# A nanobody interface with a Synechococcales nucleotidyltransferase domain-containing protein

The target is a nucleotidyltransferase domain-containing protein from Synechococcales.

Target sequence: MLRWPSFDQVIDQATRWATTQQQQNPDLLAVGVFGSYGRGDAGVGSDLDLVLILESCALPIWERLRRWDTGALPLACDLLVYSREEWQTLPSWNPRLAEVLGRDARWLAGHPPHPSSSPAILRR

Starting nanobody, numbered sequentially rather than by an antibody scheme: QLQLVESGGGLVQAGGSMRLSCAASRNIVDYDMGWHRQAPGKQRELVAKIEGTVPDYADSVKGRFTISRDNTKNTVYLQMNSLKVEDTAVYYCAAIRRESLKGYWGQGTQVTVSS

Predicted complex (target, then binder):
Amino acid sequence: MLRWPSFDQVIDQATRWATTQQQQNPDLLAVGVFGSYGRGDAGVGSDLDLVLILESCALPIWERLRRWDTGALPLACDLLVYSREEWQTLPSWNPRLAEVLGRDARWLAGHPPHPSSSPAILRR
Amino acid sequence: QLQLVESGGGLVQAGGSMRLSCAASRNIVDYDMGWHRQAPGKQRELVAKIEGTVPDYADSVKGRFTISRDNTKNTVYLQMNSLKVEDTAVYYCAAIRRESLKGYWGQGTQVTVSS
């Protein structure tokens, strides 16, 4: 109990980590938390769910998973790592996850490219 | 949330065999599974993966290691034969959920190969 970090400590450390990653990786467009830390209801034993959005990513998925060293973070982390295109098309291939992330994600660094956040050519 | 727990590691002499297990907290049918390892001072490396029913291996372990999965037991195995001192590492189970590409790591199990 005393050794488990507070919600605010986790968010603060994750924000510093995210800012550092963005500075070191210009292709990193955004870092967010989701799940219980995104909703604000995390408790003792909660994992830290992270989403990272890259301008482009050609790496195979297993190499993509290995690239991001989350060992500096205070909790076990689960990662989603998407390219811009994967993120922007997420509503097409995983609409439930797109809804969850749109509702629950808290963006710690940068801003995600939005399927509808930038001015879009409206259909008539 | 998928949790992965490795077991079966320990000390073994060179030339010996060891079998690692990775127990998943839920059904793994929709996951591709893999094993990575990290030797002291080295970067973590993929040693084996099984995507659906198709295994693949790093060149350094090909012919010596075998990955398998038992979806009915929510378990993935790594059979390691003809072990070498350079196989000494912490071995991590990993999973990728196909529908979301979300990645999951276990906590790791130490394998030490003595000469």

All structures and effects on binding described here are computed, not measured.

## The target strand at L79 and helix at W62

The first mutant, G103Q in the binder's CDR3 loop, is predicted to destabilize the complex. In the parent sequence, meaning the best design so far, G103 forms a backbone-to-backbone hydrogen bond with L79 on a target strand. With glutamine, the nanobody cannot be placed reliably on the target. Main chains paired this closely may leave little room for a side chain, and glycine is retained.

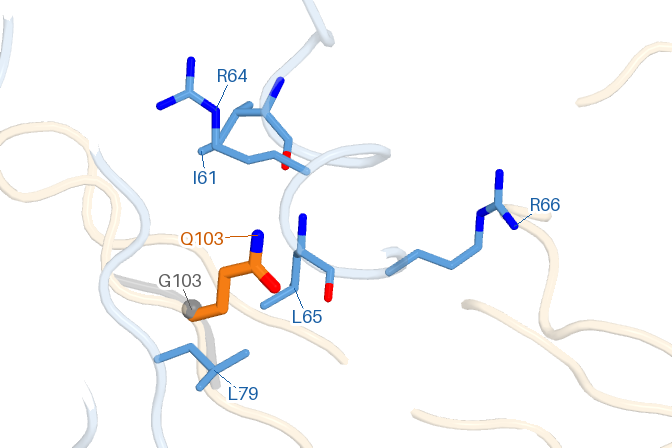
Binder G103Q overlaid on the parent's pose near target I61, R64, L65, R66 and L79, with the old side chain in gray, the new one in orange and target residues in blue. These views use one predicted model apiece and draw its polar contacts as dashes; some don't hold up in repeat predictions, and the text doesn't count them.

With I96M, also in CDR3, predicted affinity falls. Binder I96 rests against I61, W62 and L65, a hydrophobic patch on a target helix, whereas the methionine mutant has no dependable binding geometry. Both side chains are nonpolar, so the patch may prefer the compact, branched shape of isoleucine to a longer and more flexible chain. The parent sequence keeps I96.

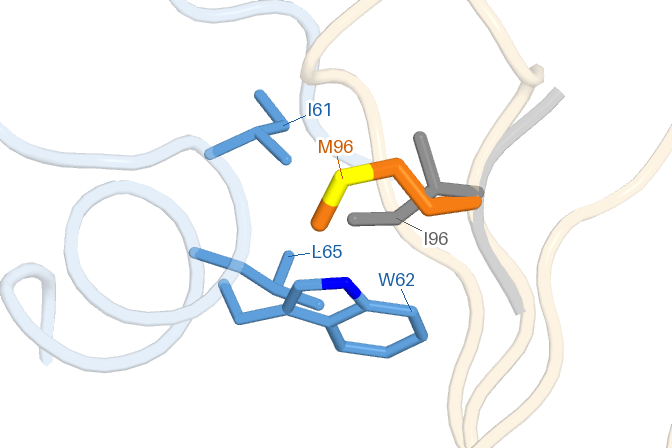
Binder I96M overlaid on the parent's pose, with target I61, W62 and L65.

The CDR3 double substitution R97D and E99K is predicted to be beneficial. Binder position 97 has no persistent target contact as either arginine or aspartate, and position 99 makes the same backbone hydrogen bond to target N94 before and after. The contacts therefore do not explain the gain. The two charge reversals might alter the loop's electrostatics or conformation, but neither can be credited alone. Both are carried into the new parent sequence.

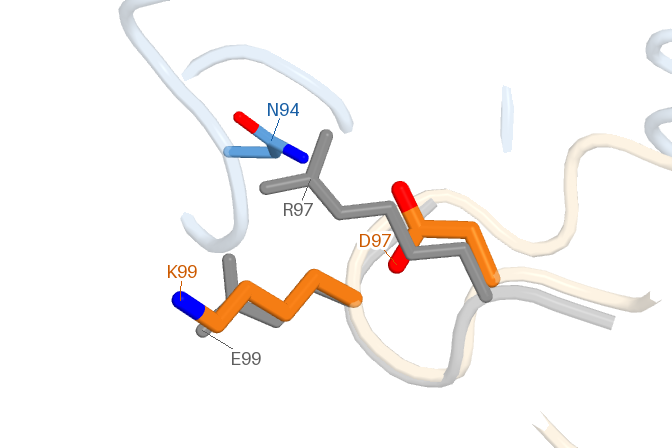
Binder R97D and E99K, with target N94.

K49W, in CDR2, is predicted to be strongly deleterious. The parent's K49 lies against target W62, and with tryptophan in its place no reliable complex emerges. A lysine can lay its slender chain along an aromatic ring, while a rigid indole may be too bulky for the same space. The substitution is discarded.

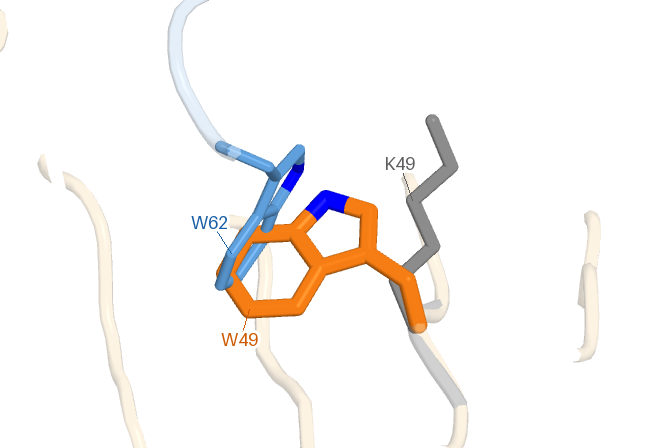
Binder K49W superimposed on the parent's pose beside target W62.

When K99W and G103L are combined in CDR3, predicted affinity falls steeply. The parent uses the backbone at both positions, bonding K99 to target N94 and G103 to target L79, while the mutant's placement is too uncertain for contacts to be assigned. Crowding at position 103 would agree with the glutamine result, although a contribution from the tryptophan cannot be excluded. Neither substitution is kept.

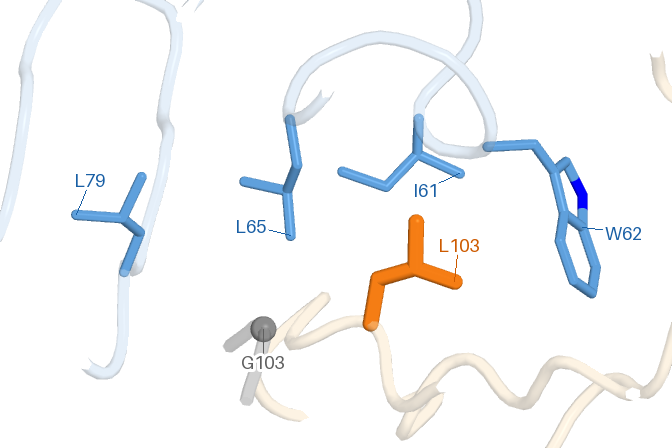
Binder G103L, with target I61, W62, L65 and L79.

The single mutant G103S is far inferior to the parent sequence by the score. Where glycine pairs with the backbone of target L79, serine leaves the nanobody without a well-defined position. Because serine is small, the result suggests a very tight space, or a backbone conformation that only glycine adopts easily. G103 stays.

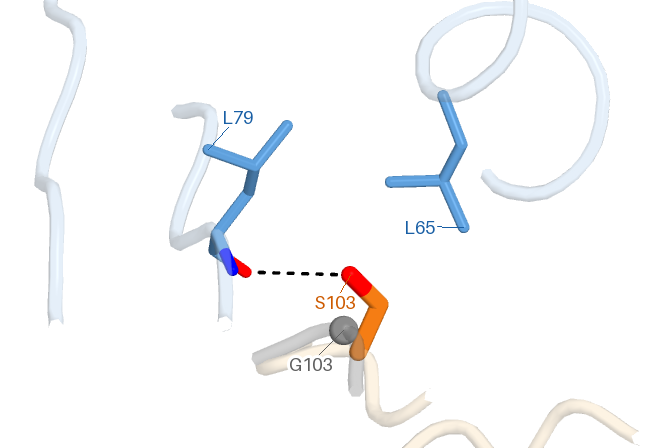
Binder G103S, with target L65 and L79.

## Side chains across the three CDRs

V54I, in CDR2, is predicted to be neutral. Neither valine nor isoleucine engages the target consistently, so the extra carbon presumably has little to act on. A hydrogen bond appears elsewhere, between binder Q43 and target R66, without a discernible benefit. The parent sequence is unchanged.

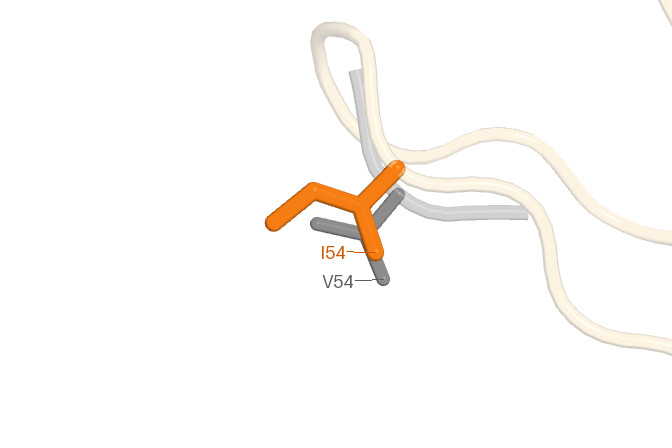
Binder V54I, with no target residue near enough to be shown.

Predicted affinity is essentially unchanged by S100A in CDR3. Binder S100 hydrogen-bonds to target Y82 through its backbone, and alanine preserves that bond, which suggests that the serine hydroxyl is dispensable. The mutant also gains the bond from binder Q43 to target R66 and a contact between binder L101 and target W93. These bring no net advantage, and serine is retained.

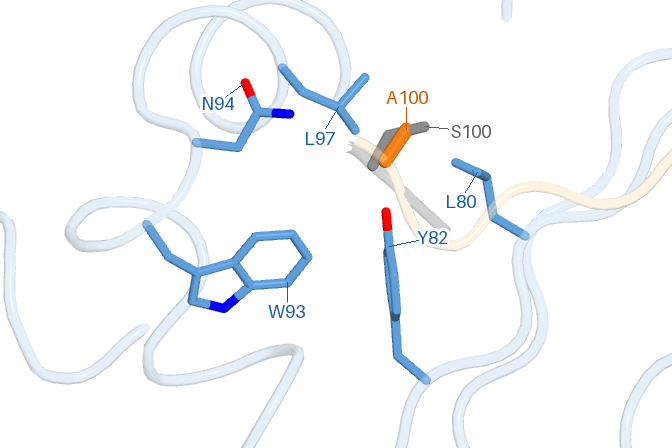
Binder S100A among target L80, Y82, W93, N94 and L97.

The CDR1 substitution D32H is predicted to stabilize the complex. Aspartate only grazes target W62, whereas histidine packs against it. A flat, largely uncharged imidazole is plausibly a better neighbor for an indole than a carboxylate, which is costly to remove from water. Binder Q43 also bonds to target R66, and binder L101 recovers a contact with target I61 seen in the starting design. Since the Q43 bond occurs in neutral mutants too, the ring contact is a likelier source of the gain. H32 joins D97 and K99 in the parent sequence.

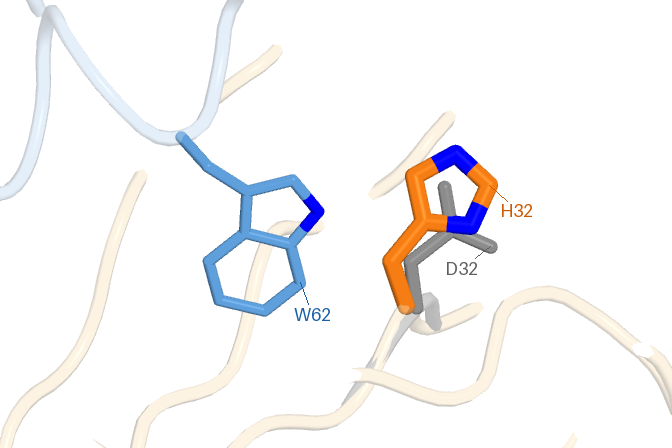
Binder D32H beside target W62.

## CDR3 and the target's strands

Introducing S100N and K102R together in CDR3 lowers predicted affinity sharply. Binder N100 keeps the backbone bond to target Y82 and adds contacts with target L80 and L97. The parent's K102 lies against target F34, D78 and L80 and forms a salt bridge with target D49. Arginine still touches D78 and L80, but leaves F34 and moves the salt bridge to D78. Binder Q1 also loses its hydrogen bond to target D49. Either larger side chain could disturb the seating of the loop, and the pair is rejected without their effects being separated.

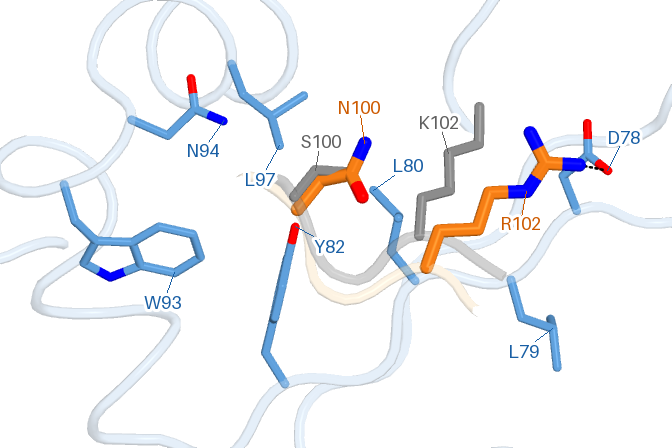
Binder S100N and K102R, with target D78, L79, L80, Y82, W93, N94 and L97.

R98Y, in the same loop, is predicted to be deleterious. Neither residue at binder position 98 holds a lasting contact with the target, and the only interface change is loss of the bond between binder Q43 and target R66. The contacts offer no convincing explanation, and R98 remains.

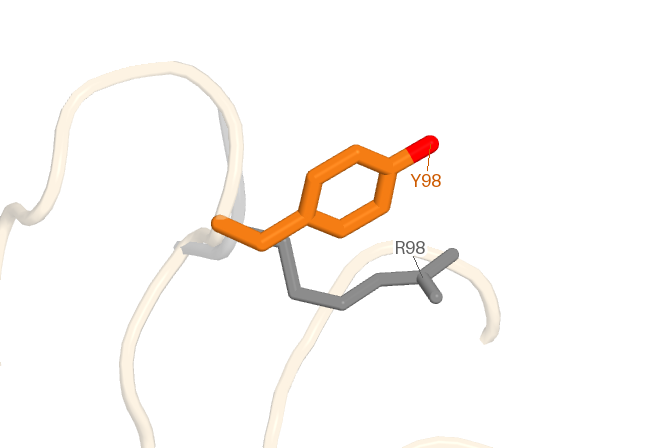
Binder R98Y, with no target residue close enough to be drawn.

A mutant carrying M33V in CDR1 and K99S in CDR3 is inferior by the score. Binder position 33 only brushes target W62 in either form, and S99 preserves the backbone bond to target N94. Binder Q1 loses its bond to target D49. Altered packing within the nanobody or the loss of a positive charge could be responsible, but the cause is unresolved and neither substitution is adopted.

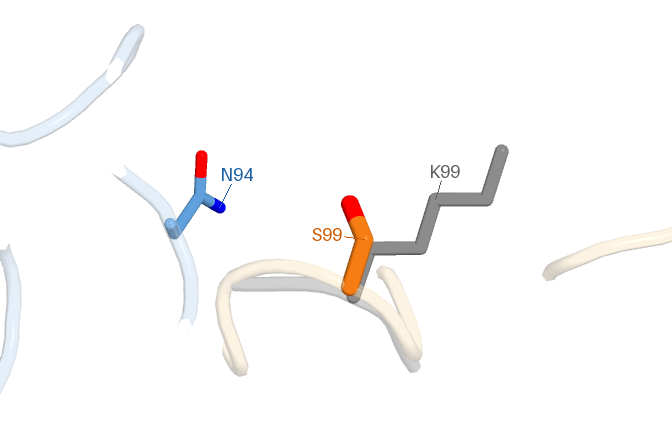
Binder K99S, with target N94.

G103A is predicted to destabilize the complex severely. The parent's backbone pairing with target L79 gives way to a complex with no trustworthy arrangement, although alanine adds only a methyl group. Alongside the glutamine and serine mutants, this implies that binder position 103 is sensitive to having a side chain at all, whether polar or nonpolar. Glycine is again retained.

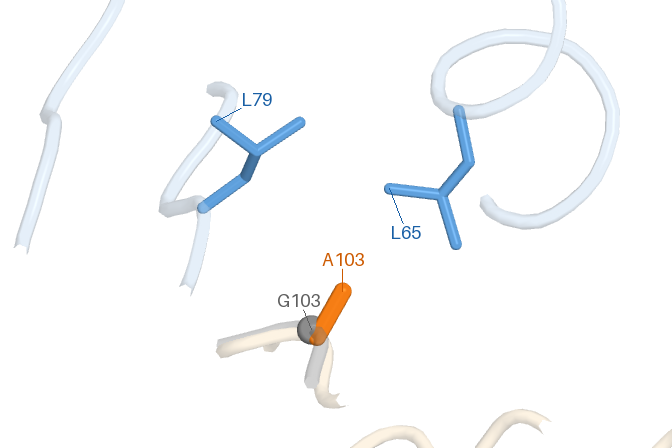
Binder G103A near target L65 and L79.

For K102Y, predicted affinity is lower than that of the parent sequence. Tyrosine spreads over target F34, D49, D78, L79 and L80, a broader footprint than lysine's, but replaces the salt bridge to D49 with a hydrogen bond. The bond from binder Q1 to target D49 also disappears. The added packing apparently fails to repay the cost of fitting a large, rigid ring in place of the charged chain, so the substitution is dropped.

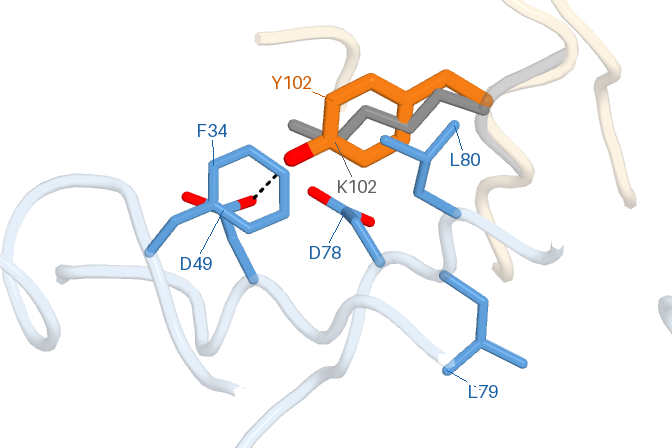
Binder K102Y among target F34, D49, D78, L79 and L80.

## The binder surface facing target W62

Predicted affinity falls with K49M in CDR2. Methionine contacts target W62 as lysine does, yet the hydrogen bonds from binder Q1 to target D49 and from binder Q43 to target R66 are lost. Methionine approximates lysine's shape without its charge, so the amino group may matter, perhaps through a cation–π interaction with the indole or by supporting neighboring polar residues. The parent sequence keeps K49.

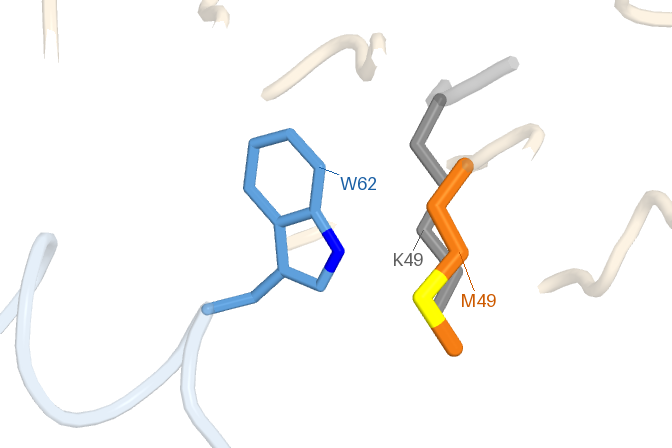
Binder K49M beside target W62.

K49I, at the same position, is also predicted to be deleterious. Isoleucine maintains contact with target W62, while the bond from binder Q43 to target R66 is lost. Aromatic, linear and branched hydrophobic replacements all fall short of lysine, which suggests that this site values a flexible chain with a charged tip. Isoleucine is not carried forward.

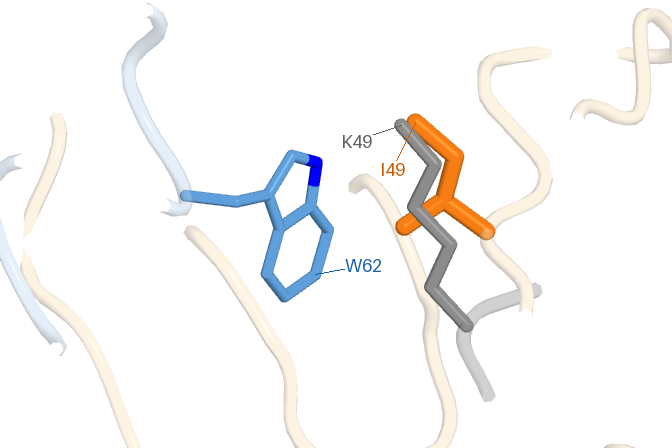
Binder K49I beside target W62.

The combination of G34F in CDR1 and A94Y at the base of CDR3 gives a much lower predicted affinity. In the parent, G34 makes only marginal contact with target W62, as does A94 with target W62 and L65. With both aromatic residues present, no credible binding mode is obtained. The small residues may provide clearance for the target helix, although the effect cannot be assigned to one position. Both are left as they were.

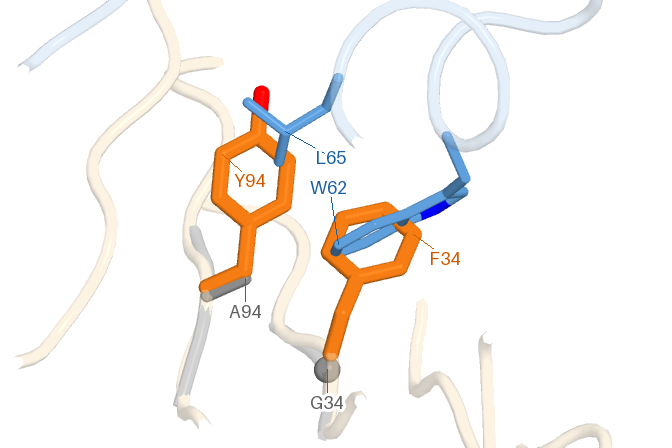
Binder G34F and A94Y overlaid on the parent's pose, with target W62 and L65.

## CDR3 around target L80

S100R is predicted to destabilize the complex substantially. Like serine, arginine bonds through its backbone to target Y82, and it additionally reaches target L80 and L97. Across the interface, however, binder H36 and R44 lose their respective packing and backbone hydrogen bond with target R66, and binder I96 loses contact with target L65. Accommodating the long side chain may shift the nanobody away from the helix. A size limit would also fit the neutral alanine mutant and the poor result of the pair containing asparagine. S100 is retained.

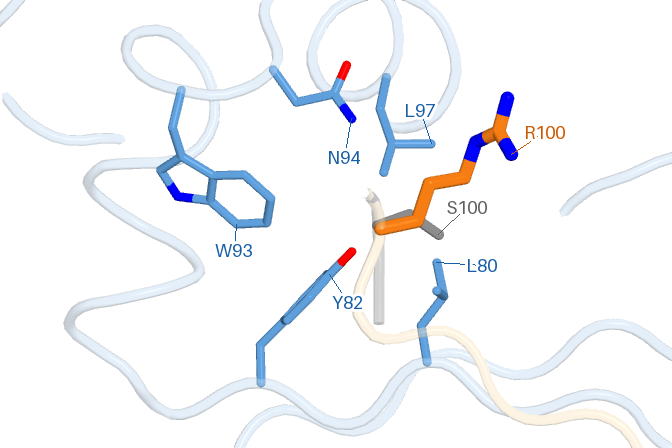
Binder S100R among target L80, Y82, W93, N94 and L97.

With K102L, predicted affinity rises. Leucine gives up lysine's salt bridge to target D49 and its contact with target F34, keeps the packing against target D78 and L80, and adds target L79. Elsewhere, binder H32 gains a contact with target I61 as binder L101 loses one. A salt bridge must offset the cost of desolvating its charges, and a compact nonpolar residue may gain more simply by fitting the strand. Tyrosine also reaches L79 but fares worse, so size and shape probably matter more than that contact alone. L102 is carried forward.

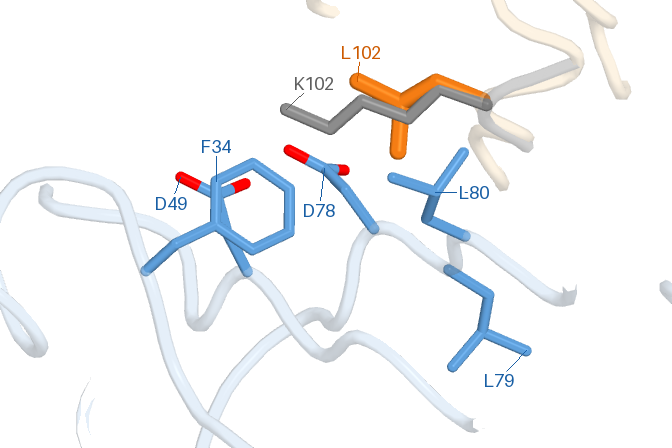
Binder K102L among target F34, D49, D78, L79 and L80.

## The interface as a whole

The best design overall carries D32H, R97D, E99K and K102L. Its predicted affinity is far higher than that of the starting nanobody, and its interface is modelled with confidence.

Final sequence: QLQLVESGGGLVQAGGSMRLSCAASRNIVDYHMGWHRQAPGKQRELVAKIEGTVPDYADSVKGRFTISRDNTKNTVYLQMNSLKVEDTAVYYCAAIDRKSLLGYWGQGTQVTVSS

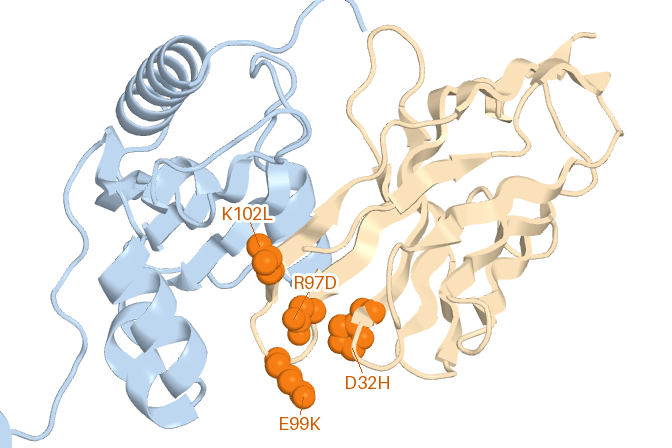
The whole final complex, with the target in pale blue, the binder in pale orange and the side chains that differ from the start as orange spheres.

The predictions favor a binder that engages two neighboring target surfaces. The first is the helix bearing I61, W62, L65 and R66. Target W62 is surrounded by binder H32, H36, L46, K49 and I96 and is hydrogen-bonded by binder E51, while binder W105 covers target L65 and binder H36 and R44 meet target R66. On this face of the binder, histidine is preferred to aspartate at 32, isoleucine to methionine at 96, and lysine to each hydrophobic residue tried at 49. Placing aromatic residues at both 34 and 94 is strongly disfavored.

The second surface is the target strand from D78 to Y82, which CDR3 holds through the backbones of S100 and G103 and the side chains of L102 and Y104. Here the predictions favor a small residue such as serine or alanine at binder position 100, a medium-sized aliphatic residue such as leucine at 102, and glycine at 103. They also favor the binder pair D97 and K99, with R98 left between them, for reasons the contacts do not reveal. The changes to avoid are a side chain at 103, a long one at 100 and a large ring at 102, since on this strand additional contacts can accompany lower predicted affinity.